The target is N-acetylglutamate synthase from Flavobacteriaceae.

Target sequence: MSKNSEVSSSAVFGYKQEGSIITCAYRDSSIISGHLIGLVENDGSINMRYHQINANGELMTGICNSTPEIMLNGKIRLHEKWQWTSGNLSKGTSVLEEI

Starting nanobody sequence: QVQLVESGGGLVQAGDSLRLSCAASGRISDIFAVAWFRQAPGKEREFVAAIWWGSDLTYYADSVRGRFTISKDNAKNTVNLRMNSLKSEDTAIYYCAARKFLLSGALNDERGYDYWGQGTQVTVSS

A model of the two together, with the target as the first chain:
């Protein structure tokens, strides 16, 4: 289920970081083209904005905030809270692992 | 660039405590997290502890949890490792390391660390 989900994978591919800036371009069966940009805070939280064209050809925008968790094996898990700023304004959560 | 200089190593008896210090200089804004690694003779370098520069989040190897404490002083650009209840197996060269990015892999993976100190020797005799 990728509706309103961020780009996620067990390998965290697609995210690029330069300094405190994160970018990602993504697509899937429900998203023709999507992009996000974000800022990594000193505590590891990330404040992101995203926009995408969905399968119905609609331009959607949203915000996402993530917070890190350090797993027992040293890997970092991101807990994401997202909200659409267009369309039905729905919100949700997701988890991005193995970064 | 960031330079890291360790200090505080030495020879101690089993059961003793020792405090290591890591002084950072240069481009401090490049530091996201600082860690201690150690390497005993004939062994691979292994993770000891890490601390995030912008928060109090810490992470410890199982072998030192409860005995070692990592802390920082951002005003002095230092990270400290207080080592209590030292054992002979803690004998090693201790390295301070810093990483630039959140997205550099696991905190205990040395490949994610961009800057390294020269190391300080800790020897624990029985």

All structures and binding outcomes here are computed predictions, not measurements.

## Variant 1: W52F, S55G, L57I

With the CDR2 substitutions W52F, S55G and L57I, the predicted interaction with the target benefits. Binder Phe52 keeps the tryptophan's packing against target Asp43, Gly44 and Ile70 but lets go of Pro68. Gly55 gives up the serine's contact with target Asp43, and Ile57 rests on target Ile70 as the leucine did. In CDR3, Phe101 picks up target Glu18.

The contacts do not readily explain the gain, and no single substitution can be credited. This variant becomes the parent.

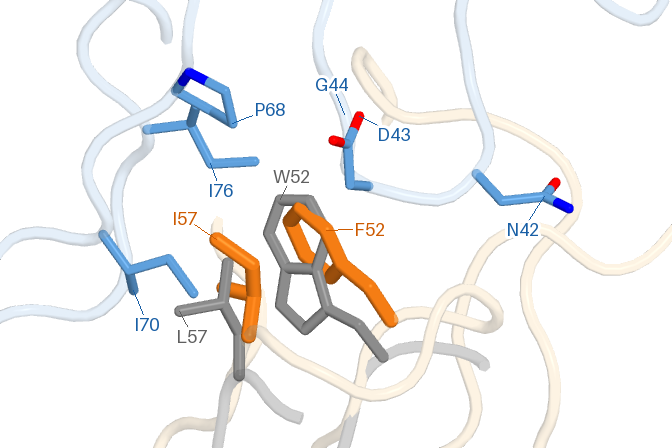
W52F and L57I near target Asp43, Gly44, Pro68 and Ile70, with old side chains gray, new ones orange and target residues blue. Here and below, any dashes link polar atoms that lie close in one sampled model; a bond that most other predictions lack is treated as absent in the text.

## Variant 2: R111S

What R111S does to modelled binding is leave it about as it is. Neither arginine nor serine at this CDR3 position makes a lasting contact with the target, which probably explains why removing the charge matters so little. The parent keeps Arg111.

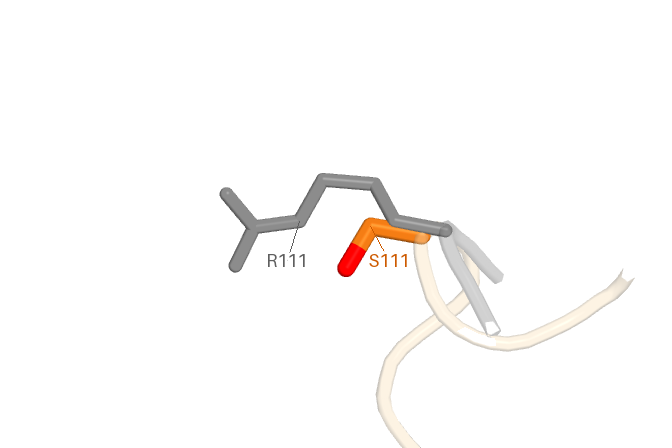
R111S, with no target residue near enough to be drawn.

## Variant 3: F32Y, F101W, L102W

Relative to the parent, F32Y, F101W and L102W together weaken the predicted association. In CDR1, Tyr32 adds packing against target Val40 and a hydrogen bond to the Gly44 backbone. Binder Leu102 had lain against target Val40, Ile46 and Ile76, whereas Trp102 reaches only Tyr15. Binder Trp101 takes over the backbone hydrogen bond to target Gln17 and meets Tyr15, Ile22 and Ile46.

New polar links from binder Arg27 and Asp30 to target Glu18 and Gly19 do not compensate. Losing the leucine's fit on a hydrophobic patch is a plausible cause, though it is not isolated. All three substitutions are dropped.

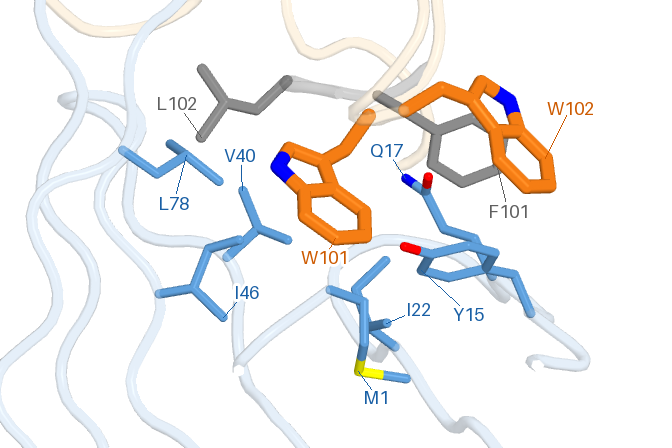
L102W and F101W near target Tyr15, Gln17, Ile22, Val40 and Ile46, with the old binder laid onto the new pose.

## Variant 4: F32G

The computed interaction between the target and the F32G variant suffers greatly. Binder Phe32 covers target Gly44, where the lack of a side chain lets a ring approach the backbone. Gly32 only grazes target Gln17, and binder Leu102 loses target Val40 and Ile76, although its neighbours find new contacts. The ring may therefore both supply packing and help seat CDR3. The parent keeps Phe32.

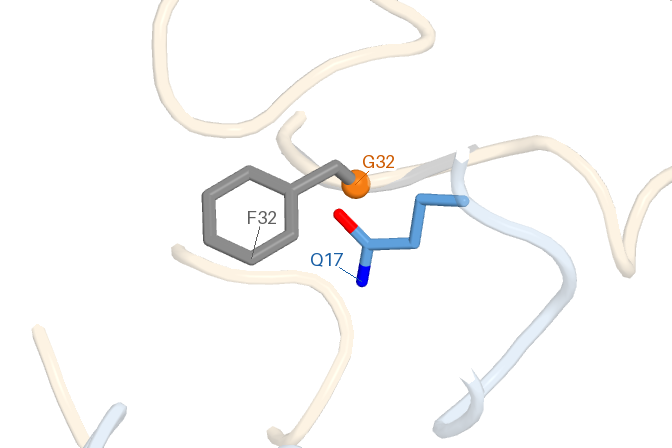
F32G and target Gln17, with the old binder laid onto the new pose.

## Variant 5: Y59G

What Y59G does to predicted binding is weaken it. Binder Tyr59 lies along target Ile70, Leu72 and Gly74 and hydrogen-bonds to the backbone of the last two. Glycine retains only a faint touch on target Ile70. A few contacts change elsewhere, but the loss of both ring and hydroxyl is the likely cause. The substitution is dropped.

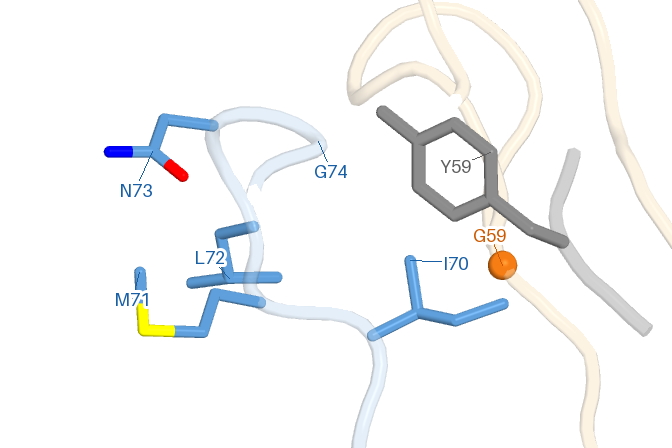
Y59G beside the target stretch from Ile70 to Gly74.

## Variant 6: F52S

Compared with the parent, F52S sharply weakens the modelled association. Binder Phe52 spans target Asp43, Gly44 and Ile70, while the small, polar serine merely brushes Asn42. Binder Leu102 also loses target Val40. A large side chain seems necessary to bridge these two stretches of the target, and Phe52 stays.

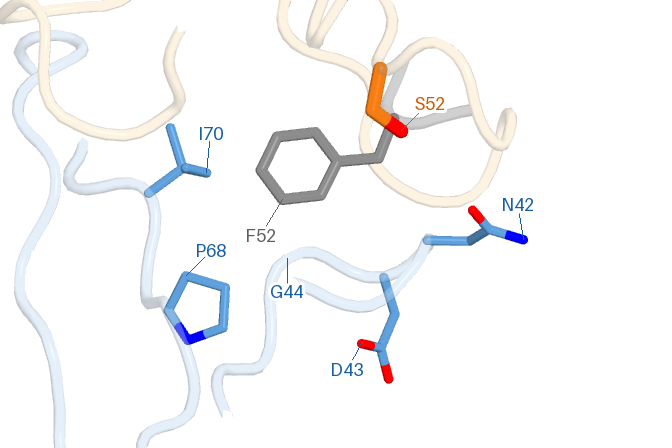
F52S near target Asn42, Asp43, Gly44 and Ile70.

## Variant 7: F101S, L103E, N108Y

With F101S, L103E and N108Y, the predicted interaction suffers badly. In the parent, Phe101 contacts target Gln17 and Glu18, Leu103 sits against target Tyr15 and Ile22, and Asn108 hydrogen-bonds to the backbone of target Asn73.

The variant cannot be placed reliably on the target, so its contacts are unknown. A charged glutamate would be poorly suited to the leucine's hydrophobic site, but any of the three substitutions could contribute. None is carried forward.

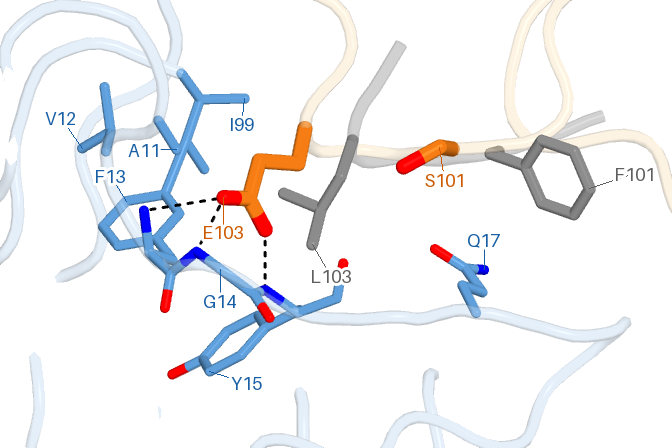
L103E and F101S, with target residues including Phe13, Tyr15 and Gln17.

## Variant 8: Y59R

The effect of Y59R on computed binding is to weaken it greatly. Binder Arg59 still lies against target Ile70 and Leu72 and bonds to the Leu72 backbone, but it loses the tyrosine's packing and hydrogen bond at target Gly74. A flexible, charged chain appears to be a poor replacement for a rigid ring that holds a hydroxyl in place. The parent is unchanged.

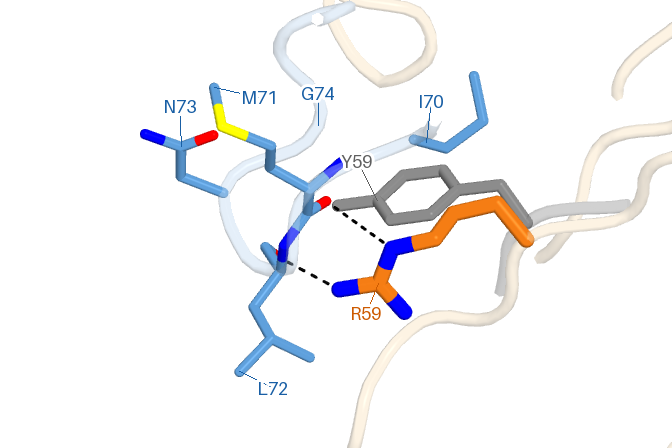
Y59R near target Ile70, Leu72 and Gly74.

## Variant 9: G54R, Y59W, G105D

Relative to the parent, G54R, Y59W and G105D severely weaken the predicted association. Binder Trp59 keeps the tyrosine's packing partners but neither hydrogen bond. Arg54 trades the glycine's backbone bond with target Asn42 for packing against Ser20 and Val40, and Asp105 loses a marginal contact with target Ile99.

The binder also shifts, forming some new contacts while its Phe32 leaves target Gly44 and its Phe52 leaves target Asp43 and Gly44. Both the shift and the lost bonds may matter, and the blame cannot be divided. The variant is set aside.

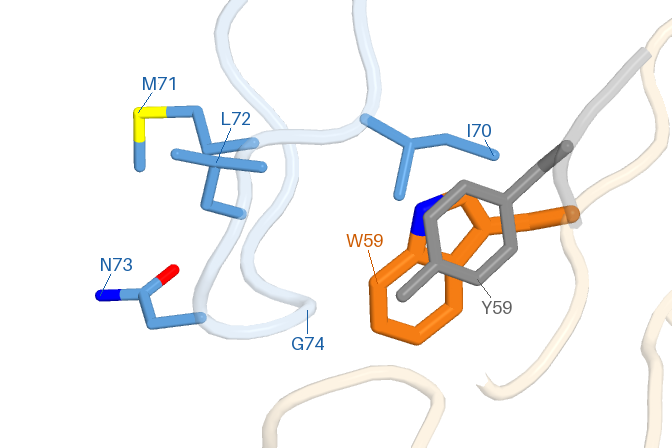
Y59W beside target Ile70 through Gly74.

## Variant 10: F52I

The modelled interaction between the target and the F52I variant suffers. Binder Ile52 holds on to target Asp43 but no longer reaches Gly44 or Ile70. The penalty is smaller than with serine, which suggests that hydrophobic bulk helps but cannot replace the reach and flat face of a ring. Phe52 stays.

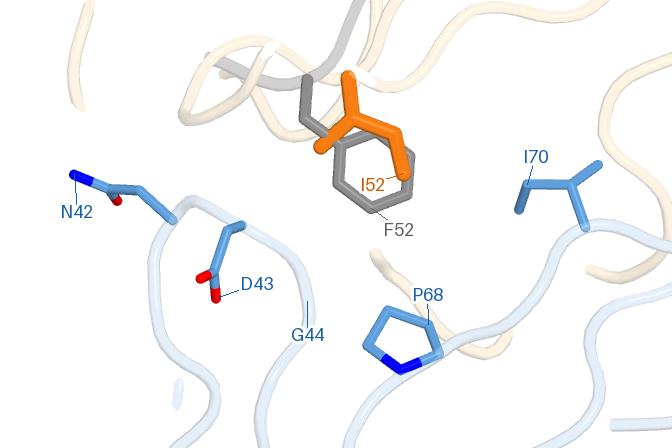
F52I near target Asp43, Gly44 and Ile70.

## Variant 11: F101Y

F101Y leaves predicted binding essentially as it is. Binder Tyr101 keeps the packing against target Gln17, loses Glu18 and gains no hydrogen bond through its hydroxyl. The contact with target Glu18 thus looks dispensable. The parent retains Phe101.

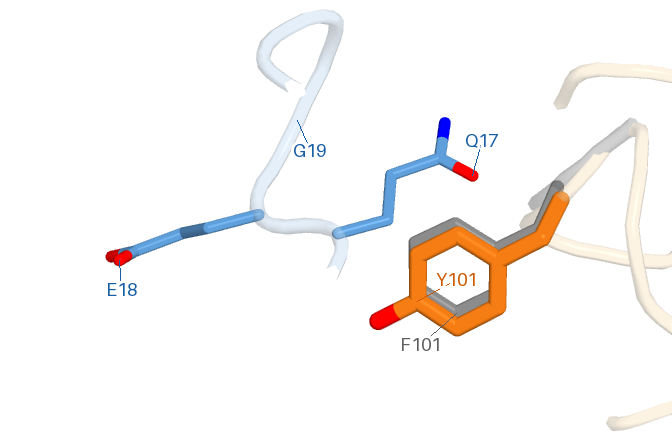
F101Y beside target Gln17, Glu18 and Gly19.

## Variant 12: L107F

Relative to the parent, L107F strengthens the computed association. Binder Phe107 preserves the leucine's packing against target Ile70 and its backbone-to-backbone hydrogen bond with Gly74, and it also reaches target Ile76. The larger ring probably covers these hydrophobic strand residues more fully without disturbing the backbone pairing. This variant becomes the parent.

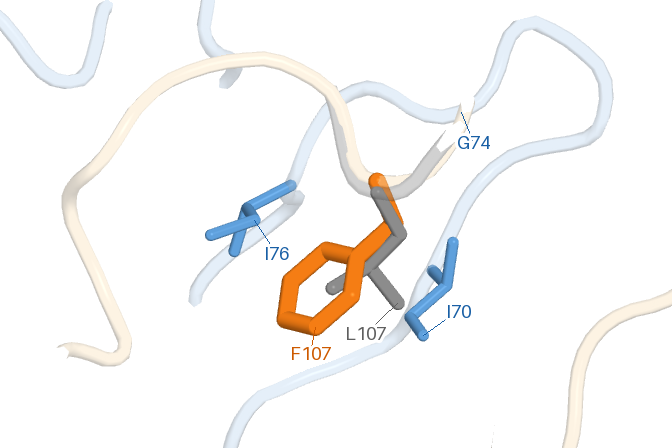
L107F with target Ile70, Gly74 and Ile76.

## Variant 13: F32W, G105S, F107L

With F32W, G105S and the reversion F107L, the predicted interaction suffers heavily. Binder Trp32 extends beyond target Gly44 to Val40, Pro68 and Ile76 and bonds to the Gly44 backbone. Leu107 loses target Ile76, which binder Ser105 only skims.

The pose moves, and despite new contacts around target Gln17 to Gly19, binder Phe52, Ile57 and Phe101 lose target Asp43, Ile70 and Gln17, respectively. The reversion likely explains part of the loss, and the bulky tryptophan may push the binder out of position. The parent stands.

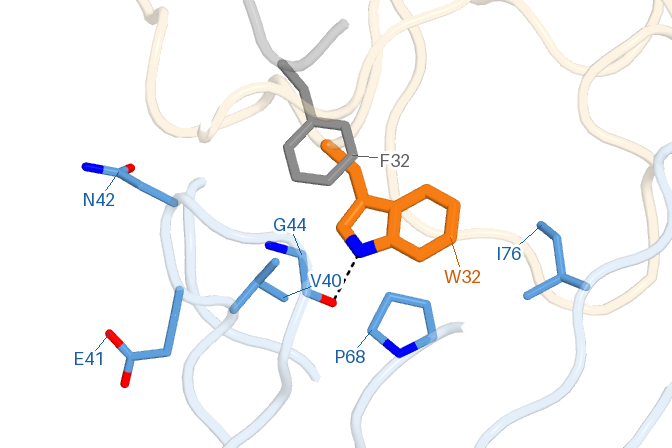
F32W among target Val40, Gly44, Pro68 and Ile76.

## Variant 14: N108T

What N108T does to modelled binding is weaken it. Binder Asn108 hydrogen-bonds to the backbone of target Asn73, whereas threonine makes only glancing contact with Asn73 and Gly74. Binder Leu103 also loses target Ile22. The shorter, branched side chain presumably cannot put its polar group where the amide was. Asn108 is retained.

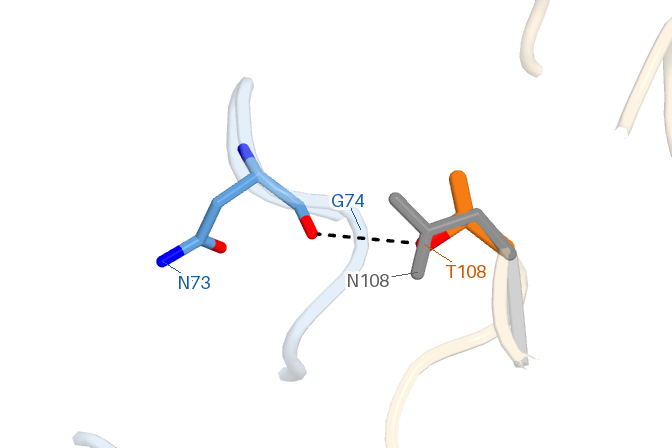
N108T beside target Asn73 and Gly74.

## Variant 15: Y59R

Against the parent that now carries Phe107, Y59R weakens the predicted association. This time binder Arg59 runs along target Ile70, Met71 and Leu72 and bonds to the Ile70 backbone. The tyrosine's bonds to target Leu72 and Gly74 are gone, as is its packing against Gly74. Arginine misses that glycine in both backgrounds, which supports a specific fit for tyrosine. Tyr59 stays.

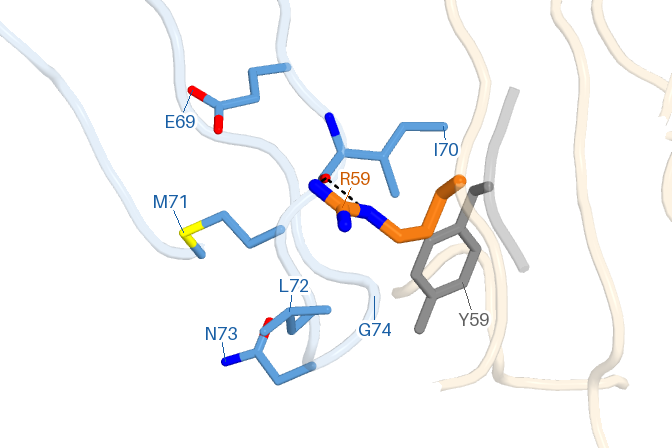
Y59R alongside target Glu69 through Gly74.

## Variant 16: F101T

The computed interaction between the target and the F101T variant benefits. In the parent, Phe101 contacts target Gln17 and Gly19. Threonine keeps only Gln17, while binder Leu102 gains target Pro68. The smaller residue may let CDR3 settle its leucine more fully onto the hydrophobic surface. F101T is carried forward.

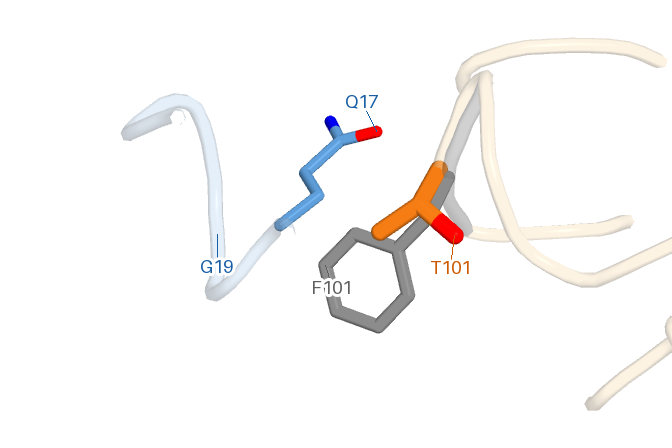
F101T near target Gln17 and Gly19.

## Final design

The best design carries W52F, S55G, L57I, F101T and L107F. It is predicted to bind far better than the starting nanobody, and its interface is modelled with confidence.

Final sequence: QVQLVESGGGLVQAGDSLRLSCAASGRISDIFAVAWFRQAPGKEREFVAAIFWGGDITYYADSVRGRFTISKDNAKNTVNLRMNSLKSEDTAIYYCAARKTLLSGAFNDERGYDYWGQGTQVTVSS

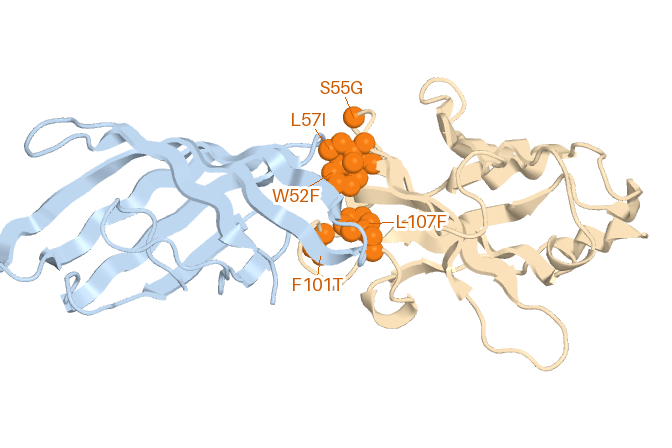
The whole final complex, with the target pale blue, the binder pale orange and side chains that differ from the start as orange spheres.

## What this target wants from a binder

The predictions favor hydrophobic cover over target Val40, Ile46, Ile70 and Ile76, with rings against Gly44. Phenylalanine suits binder position 32 on target Gly44, position 52 between target Asp43 and Ile70, and position 107 across target Ile70 and Ile76. Binder Ile57, Leu102 and Leu103 complete the packing, although these positions are changed only in combinations.

They also favor hydrogen bonds to the target backbone from Leu72 to Gly74, supplied by binder Tyr59, Asn108 and the Phe107 backbone. Target Gln17 is held by the backbones of binder Leu102 and Leu103. Beside them, position 101 does better with threonine than with phenylalanine, while position 111 accepts arginine or serine.

The predictions disfavor removing the ring at binder position 32, 52 or 59 and shortening Asn108 to threonine. Combinations that put tryptophan at 32, 59 or 102, or glutamate at 103, also fare poorly. Added bulk appears useful when it reaches more hydrophobic surface while preserving the pose and its hydrogen bonds.